# Antibody Fv recognition of a helix-hairpin-helix domain

The target was a helix-hairpin-helix domain-containing protein from Thermodesulfobacteriota.

Target sequence: MPAAWAAQEAGTQQAATERLNLNTATVEQLMTLKGIGEVTARAIVDYREQNGPFRAVDDLLQVRGIGEKKLEALRPFVTVE

Starting Fv (heavy chain H: and light chain L:, each numbered sequentially; unprefixed residues below are the target's): VH: DVQLVESGGGLVQPGGSRKLSCSASGFISLFSLLHWVRQAPEKGLEWVAYIRKPSGNKYYADTVKGRFTISRDDPKNTLFLQMTSLRSEDTAMYYCVRQDLLYVDNLRFFWGQGTTLTVSS VL: DIVMTQATSSVPVTPGESVSISCRSSKSLLLSDGNNLLYWFLQRPGQSPQLLIYRASNRASGVPDRFSGSGSGTAFTLTISRLEAEDVGVYYCMQSFGSTRTFGAGTKLELK

The two are predicted to dock like this:
Amino acid sequence: MPAAWAAQEAGTQQAATERLNLNTATVEQLMTLKGIGEVTARAIVDYREQNGPFRAVDDLLQVRGIGEKKLEALRPFVTVE
Amino acid sequence: DVQLVESGGGLVQPGGSRKLSCSASGFISLFSLLHWVRQAPEKGLEWVAYIRKPSGNKYYADTVKGRFTISRDDPKNTLFLQMTSLRSEDTAMYYCVRQDLLYVDNLRFFWGQGTTLTVSS
Amino acid sequence: DIVMTQATSSVPVTPGESVSISCRSSKSLLLSDGNNLLYWFLQRPGQSPQLLIYRASNRASGVPDRFSGSGSGTAFTLTISRLEAEDVGVYYCMQSFGSTRTFGAGTKLELK
Repeated sequence: MPAAWAAQEAGTQQAATERLNLNTATVEQLMTLKGIGEVTARAIVDYREQNGPFRAVDDLLQVRGIGEKKLEALRPFVTVE
Repeated sequence: DVQLVESGGGLVQPGGSRKLSCSASGFISLFSLLHWVRQAPEKGLEWVAYIRKPSGNKYYADTVKGRFTISRDDPKNTLFLQMTSLRSEDTAMYYCVRQDLLYVDNLRFFWGQGTTLTVSS
Repeated sequence: DIVMTQATSSVPVTPGESVSISCRSSKSLLLSDGNNLLYWFLQRPGQSPQLLIYRASNRASGVPDRFSGSGSGTAFTLTISRLEAEDVGVYYCMQSFGSTRTFGAGTKLELK
């Protein structure tokens, strides 16, 4: 495989089950979400560093810049586990 | 495996237009960045544009802002680059690049084989 | 834009030696989550680039363990221990910190 070294295998997760884990996601991963720029992504990371892990997706309401409308848009794309 | 195939290159006159396509096969993460990167003959890599999934946010290099438009067709798993007002300095091999961000510990970058655009009178 | 500098454009090499390639950025690439958004790619002659290292120090899948990345902030190093002939080509660093992307100019490894 020297030309490409090893073929990189695609992720095995099916599209319907893909979600970003709020407790491990990096700023880079969080910024793929609609309405989540660098400032809000940092706020999510800061929240879990300062207050301990998110226990439920609804805990996002405690993060600055995330209201009810944004939470509902994010819900299909995130998880706490 | 993910495979990326670019098409749509060729010879174009200055001031002309061209649309590049990139078809992907295999599974590609919902959480990703889809890029165009170019390389002029005997030169280094130059990032051109990307679009984020799922947000859809688009970003461009200053050298192409206002002339190039990146877009995608998710059902067809296809990435596009619409180019207008082409200049000789746009002559390059154009690579489609997919950056998979699903897994923290297994980040992947897939590159196509490229399609050559030549802008010449 | 963040300027990425690879000060050395070409390094003549011999198989079996250890080689280090430097990359510097005009701005810190360290995010608040502790990650440095710095990537390394290899382009072998006549081929498309391929990922070697992500987030400064993590080897991409299938990349041999003779490749390692180190550094933080504005200064980064790619090290190849026991270089093999197939490791020749052009090595690029890329920042992924800002909204845009910037490659270094590349460092070419070529057999003596």

All structures and outcomes here were computed rather than measured, and real binding may differ.

## 1. Mutant H:S29R/H:F31L/L:A60I

In CDR-H1, H:Ser29 grazed target Glu18, while H:Phe31 lay against Glu18, Arg19, Leu20, Leu33 and Phe77. L:Ala60, in CDR-L2, had no lasting contact.

The modelled interaction became far weaker, and the starting Fv remained the working design. No reliable pose emerged. Removing an aromatic ring from a partly hydrophobic patch was a plausible cause, although the edits were not separated.

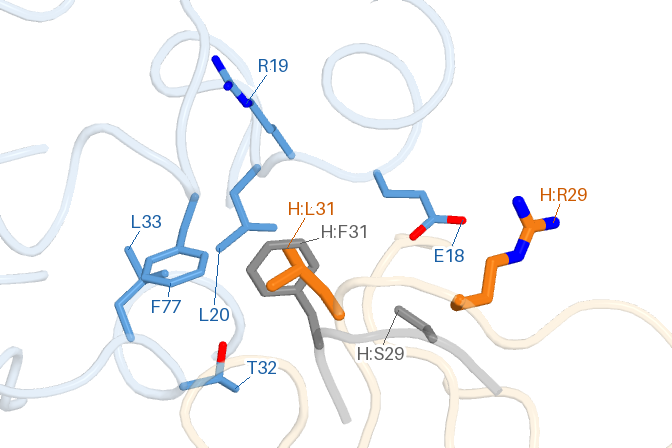
H:F31L and H:S29R near target Glu18, Leu20, Leu33 and Phe77, with old side chains gray, new ones orange and target residues blue. In every panel, a dashed line is a polar contact in that particular model; the text counts only contacts that most of the models share.

## 2. Mutant H:Y103N

H:Tyr103, in CDR-H3, only brushed target Gln29.

The edit was predicted to be harmless, with no clear benefit, and was not kept. Asparagine brushed Gln29 just as lightly, suggesting that the ring had contributed little.

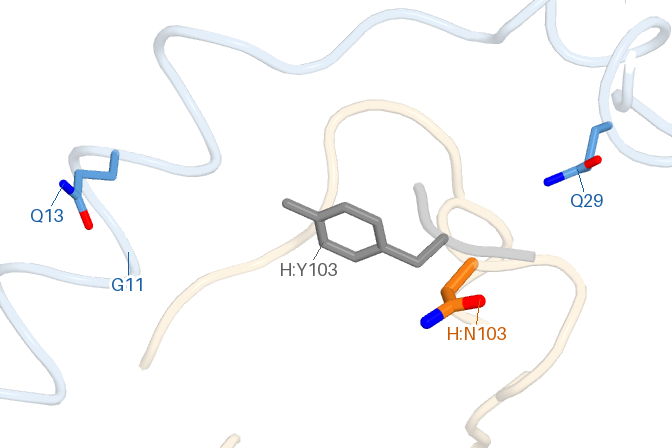
H:Y103N with target Gly11, Gln13 and Gln29.

## 3. Mutant H:P54S/L:S32Q

H:Pro54, in CDR-H2, rested on target Thr32 and Phe77. L:Ser32, in CDR-L1, skimmed Val27, Arg42 and Asp46.

Together the edits were predicted to weaken binding and were dropped. H:Ser54 hydrogen-bonded to the Thr32 backbone and L:Gln32 leaned on Arg42, but neighboring H:Ser55 lost its backbone hydrogen bond to Thr32. The new contacts may not have repaid that loss and the loss of nonpolar cover on Phe77.

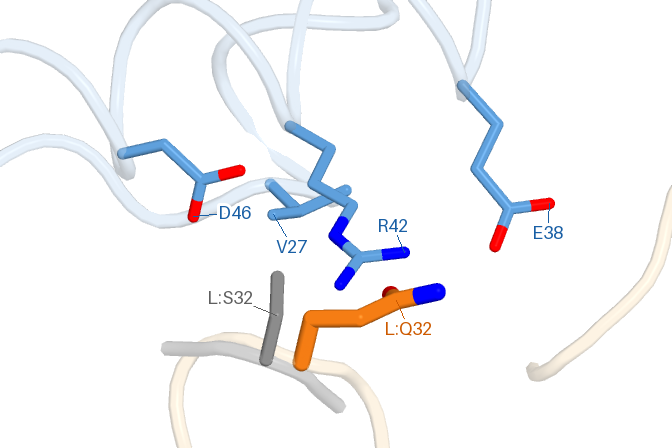
L:S32Q with target Val27, Glu38, Arg42 and Asp46.

## 4. Mutant H:F31I/L:Y39D

H:Phe31 covered the patch around target Leu20, Leu33 and Phe77. L:Tyr39, in CDR-L1, hydrogen-bonded to Glu28.

This pair was predicted to destabilize the complex severely and was discarded. The binder could not be placed with confidence. Either edit could have been responsible: isoleucine lacks the ring's reach, and aspartate replaced a hydrogen-bond donor with a charge likely to repel Glu28.

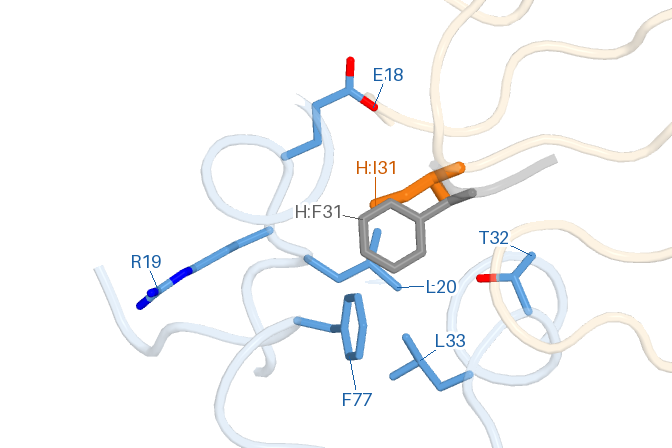
H:F31I with target Glu18, Arg19, Leu20, Leu33 and Phe77.

## 5. Mutant H:P54L/L:F97L

H:Pro54 sat against target Thr32 and Phe77, whereas L:Phe97, in CDR-L3, made only glancing contact with Glu38 and Arg42.

The modelled interaction grew stronger, and this mutant became the working design. In a shifted pose, H:Leu54 nestled against Leu33 and Phe77, and H:Phe31 and H:Leu101 gained packing on Thr32, although H:Ser55 lost its backbone hydrogen bond. L:Leu97 made no stable contact. A better hydrophobic fit at H:54 was the likelier explanation, but neither edit was tested alone.

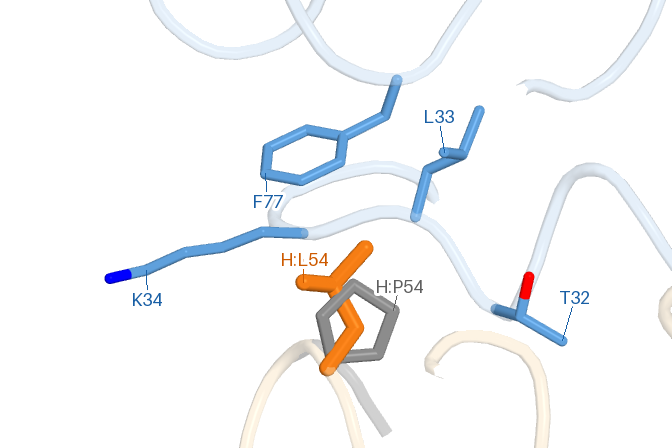
H:P54L with target Thr32, Leu33, Lys34 and Phe77.

## 6. Mutant H:R52N/H:Q99E

H:Arg52, in CDR-H2, lay on target Met31 and hydrogen-bonded to its backbone. H:Gln99, in CDR-H3, hydrogen-bonded to Glu28.

Predicted binding weakened sharply, so the working design stood. The pose moved, and H:Asn52 bonded to the Thr32 backbone. H:Glu99 now held a negative charge beside Glu28, and this repulsion probably outweighed a new salt bridge between H:Arg108 and Glu28.

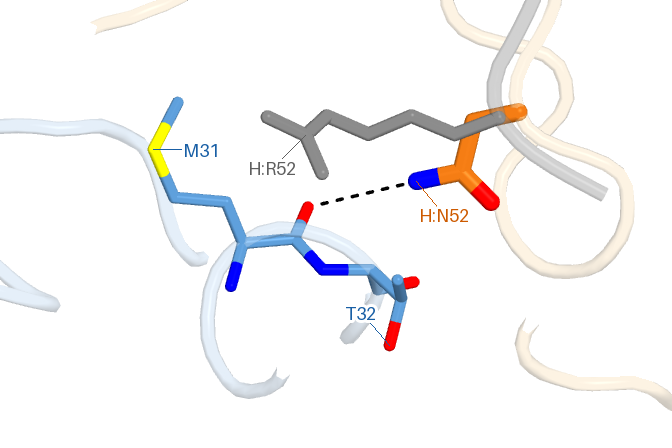
H:R52N with target Met31 and Thr32.

## 7. Mutant H:Q99E/H:Y103N/L:L97F

H:Gln99 donated a hydrogen bond to target Glu28, H:Tyr103 grazed Gln29, and L:Leu97 had no persistent partner.

The combination was predicted to be very harmful and was rejected. Neither H:Asn103 nor the restored L:Phe97 engaged the target. H:Glu99 again faced Glu28, and despite the H:Arg108 salt bridge, H:Leu101 slipped off that glutamate. Since H:Y103N alone had been neutral and mutant 6 shared H:Q99E, charge repulsion was the leading suspect.

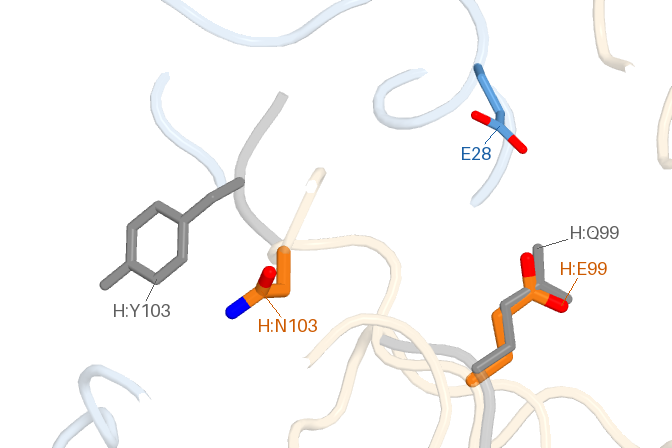
H:Q99E and H:Y103N with target Glu28.

## 8. Mutant H:G26Y/H:F31N/L:S32Y

H:Gly26, in CDR-H1, had no regular contact. H:Phe31 occupied its patch, now including target Thr32, and L:Ser32 lightly touched Val27, Arg42, Asp46 and Glu49.

A much weaker modelled interaction ruled out these edits. No dependable pose was found. Small, polar asparagine seemed a poor match for Leu20, Leu33 and Phe77, though the bulky new tyrosines could also have interfered.

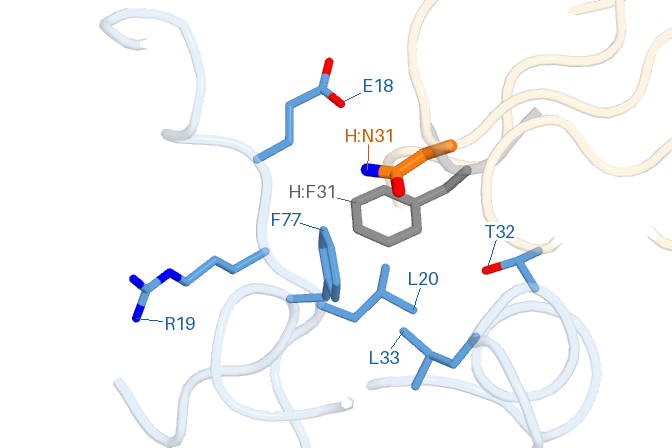
H:F31N with target Glu18, Leu20, Thr32, Leu33 and Phe77.

## 9. Mutant H:F27H/H:L54N/L:S32R

H:Phe27, in CDR-H1, rested on target Glu18, and H:Leu54 on Leu33 and Phe77. L:Ser32 lay loosely near Arg42 and Asp46.

The edits were predicted to destabilize the complex and were not adopted. H:His27 gained a hydrogen bond to Glu18 and L:Arg32 a salt bridge with Asp46. However, H:Asn54 scarcely reached the hydrophobic residues, and H:Leu30 lost its backbone hydrogen bond to Glu18 as the pose changed. As in mutant 3, new polar bonds apparently failed to offset the losses.

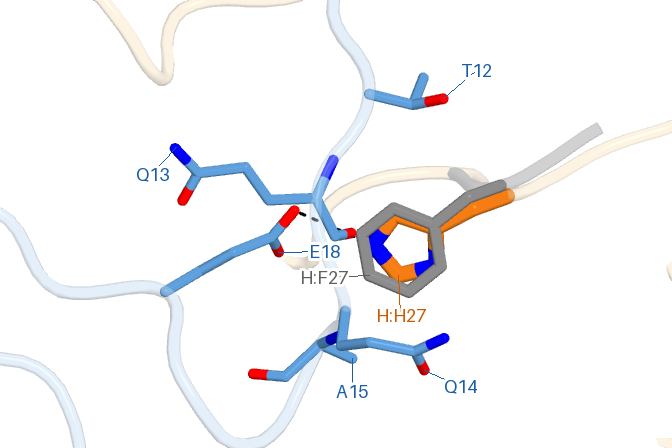
H:F27H with target Gln14, Ala15 and Glu18.

## 10. Mutant H:S29R/H:L101V/L:Y39F

In the working design, H:Ser29 hydrogen-bonded to target Glu18 and L:Tyr39 to Glu28. H:Leu101, in CDR-H3, packed against Glu28 and Thr32 while its backbone bonded to Gln29.

These edits were predicted to weaken binding greatly and were set aside. Without a credible pose, the cause could only be inferred. Two hydrogen-bonding hydroxyls had been removed and a packing side chain shortened, and any of these might have mattered.

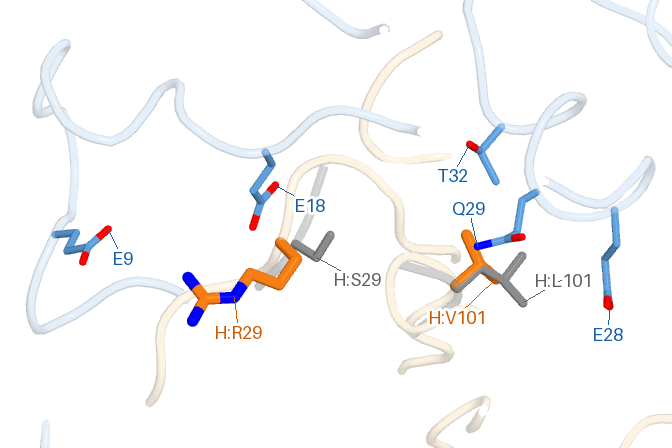
H:L101V and H:S29R with target Glu18, Glu28, Gln29 and Thr32.

## 11. Mutant H:L34S

H:Leu34, in CDR-H1, made no sustained contact with the target.

The modelled interaction was essentially unchanged, and the working design kept its leucine. Serine made no contact either, which probably explained the tolerance, although the pose shifted and H:Leu30 regained packing on Glu18.

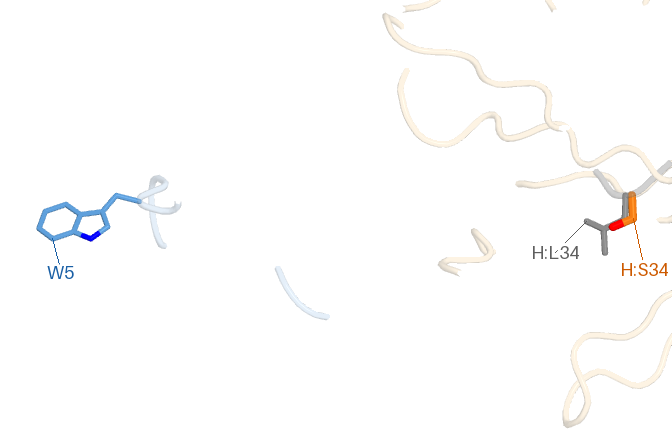
H:L34S with target Trp5.

## 12. Mutant H:L33K/H:L54F/H:L107F

H:Leu33, in CDR-H1, brushed target Thr32, and H:Leu107, in CDR-H3, brushed Glu28. H:Leu54 lay against target Leu33 and Phe77.

The set was predicted to be highly harmful and was abandoned. H:Phe54 kept leucine's partners and added Lys34, H:Phe107 reached Gln29, and H:Lys33 found no partner. The pose shifted, costing H:Leu30 its backbone bond to Glu18. The larger rings may have displaced the binder, but the contacts did not explain so large a decline.

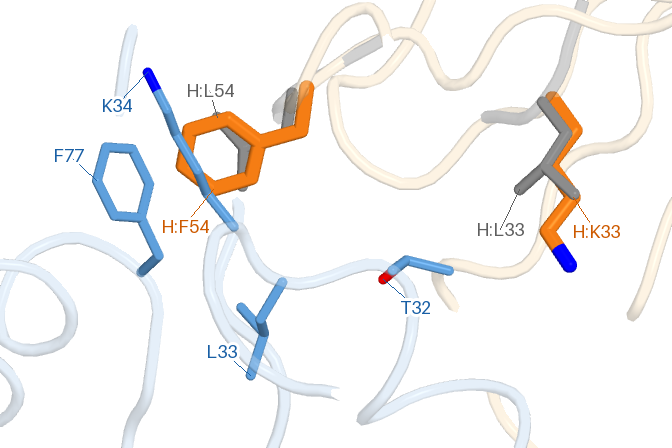
H:L54F and H:L33K with target Thr32, Leu33, Lys34 and Phe77.

## 13. Mutant H:G26T/H:F31L

H:Gly26 stood clear of the target, while H:Phe31 spanned Glu18, Arg19, Leu20, Thr32, Leu33 and Phe77.

The complex was predicted to be far less stable, and neither edit was retained. In the altered pose, H:Thr26 remained out of contact and H:Leu31 packed only against Leu20. Hydrophobicity alone seemed insufficient here, since leucine did not cover the surface that the broad ring had. A backbone effect from replacing glycine could not be excluded.

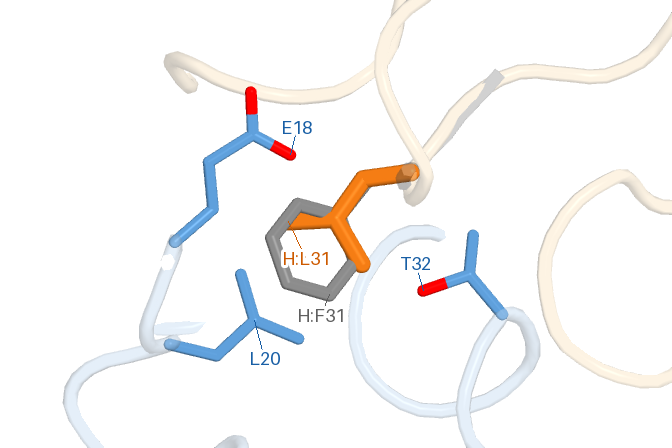
H:F31L with target Glu18, Leu20 and Thr32.

## 14. Mutant L:L31E

L:Leu31, in CDR-L1, rested against target Val27.

This edit was predicted to strengthen binding and entered the working design. As the pose adjusted, L:Glu31 kept the Val27 contact, packed along Arg42 and formed a salt bridge with it. L:Ser32 also settled on Arg42, while L:Leu37 eased away from Glu28. Glutamate's methylenes probably preserved leucine's packing role, and the salt bridge apparently outweighed repulsion from nearby Glu38.

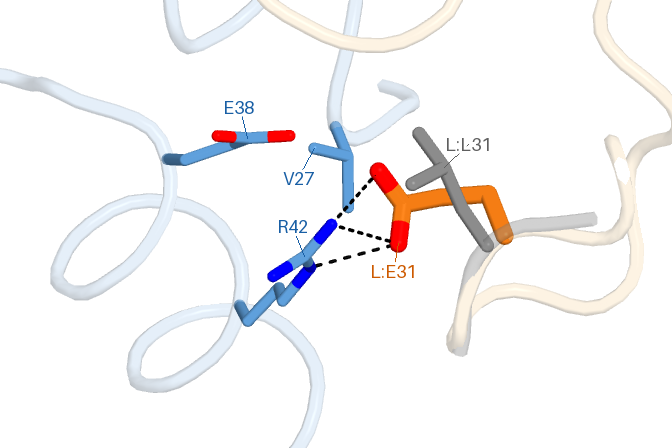
L:L31E with target Val27, Glu38 and Arg42.

## 15. Mutant H:L34S/H:R52N/L:L37V

H:Leu34 had no enduring contact, H:Arg52 lay on target Met31 and bonded to its backbone, and L:Leu37, in CDR-L1, grazed Glu28.

Together these were predicted to be helpful and were carried forward. H:Asn52 hydrogen-bonded to the backbones of both Met31 and Thr32 and packed against Thr32. H:Ser34 and L:Val37 remained peripheral. Elsewhere, L:Asp33 and L:Arg55 gained packing on Thr26, and L:Tyr39 on Glu28, while L:Ser32 drew back from Arg42.

The compact amide may have suited the exposed backbone, though its contribution was not isolated. Its presence here also pointed to H:Q99E as the likely liability in mutant 6.

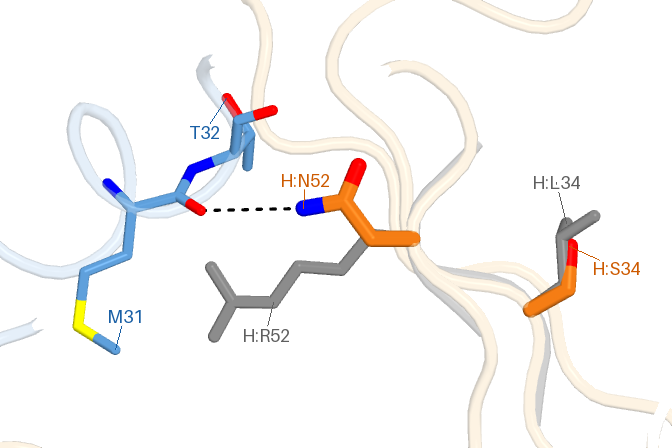
H:R52N and H:L34S with target Met31 and Thr32.

## What this target wants from a binder

Mutant 15 was the best design overall, carrying H:L34S/H:R52N/H:P54L/L:L31E/L:L37V/L:F97L. Its interface was modelled with confidence, and its predicted binding was far stronger than that of the starting Fv.

Final sequence: VH: DVQLVESGGGLVQPGGSRKLSCSASGFISLFSLSHWVRQAPEKGLEWVAYINKLSGNKYYADTVKGRFTISRDDPKNTLFLQMTSLRSEDTAMYYCVRQDLLYVDNLRFFWGQGTTLTVSS VL: DIVMTQATSSVPVTPGESVSISCRSSKSLLESDGNNVLYWFLQRPGQSPQLLIYRASNRASGVPDRFSGSGSGTAFTLTISRLEAEDVGVYYCMQSLGSTRTFGAGTKLELK

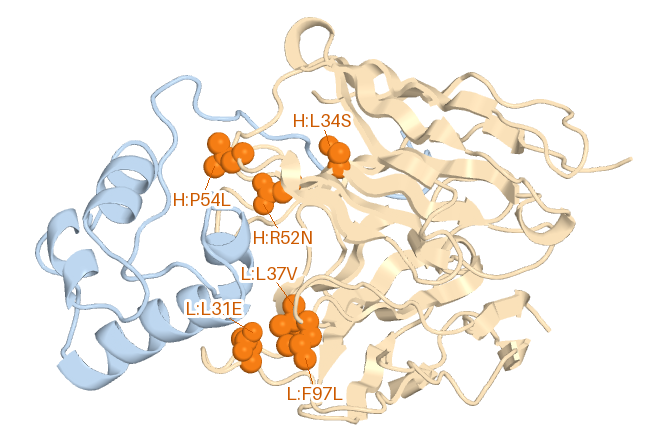
The whole final complex, with the target pale blue, the binder pale orange and side chains that differ from the start as orange spheres.

On the target loops bearing Leu20, Leu33 and Phe77, the predictions favored phenylalanine at H:31 and leucine at H:54. Nearby, they favored retaining the CDR-H1 hydrogen bonds to Glu18 and were consistent with a short amide at H:52 reading the Met31 and Thr32 backbone.

On the target helices, the favored designs surrounded Glu28 with neutral hydrogen-bond donors, H:Gln99, L:Tyr39 and L:Ser96, while the backbones of H:Leu101 and H:Leu102 held Gln29. L:Asp33 bonded to the Val27 backbone. Glutamate at L:31, pairing with Arg42, was the only edit predicted to help when tested alone.

The predictions argued against acids beside Glu28, smaller side chains at H:31, and polar residues or added bulk at H:54, although all of these came with other edits. They gave little reason to trade hydrophobic packing for extra polar bonds at the rim.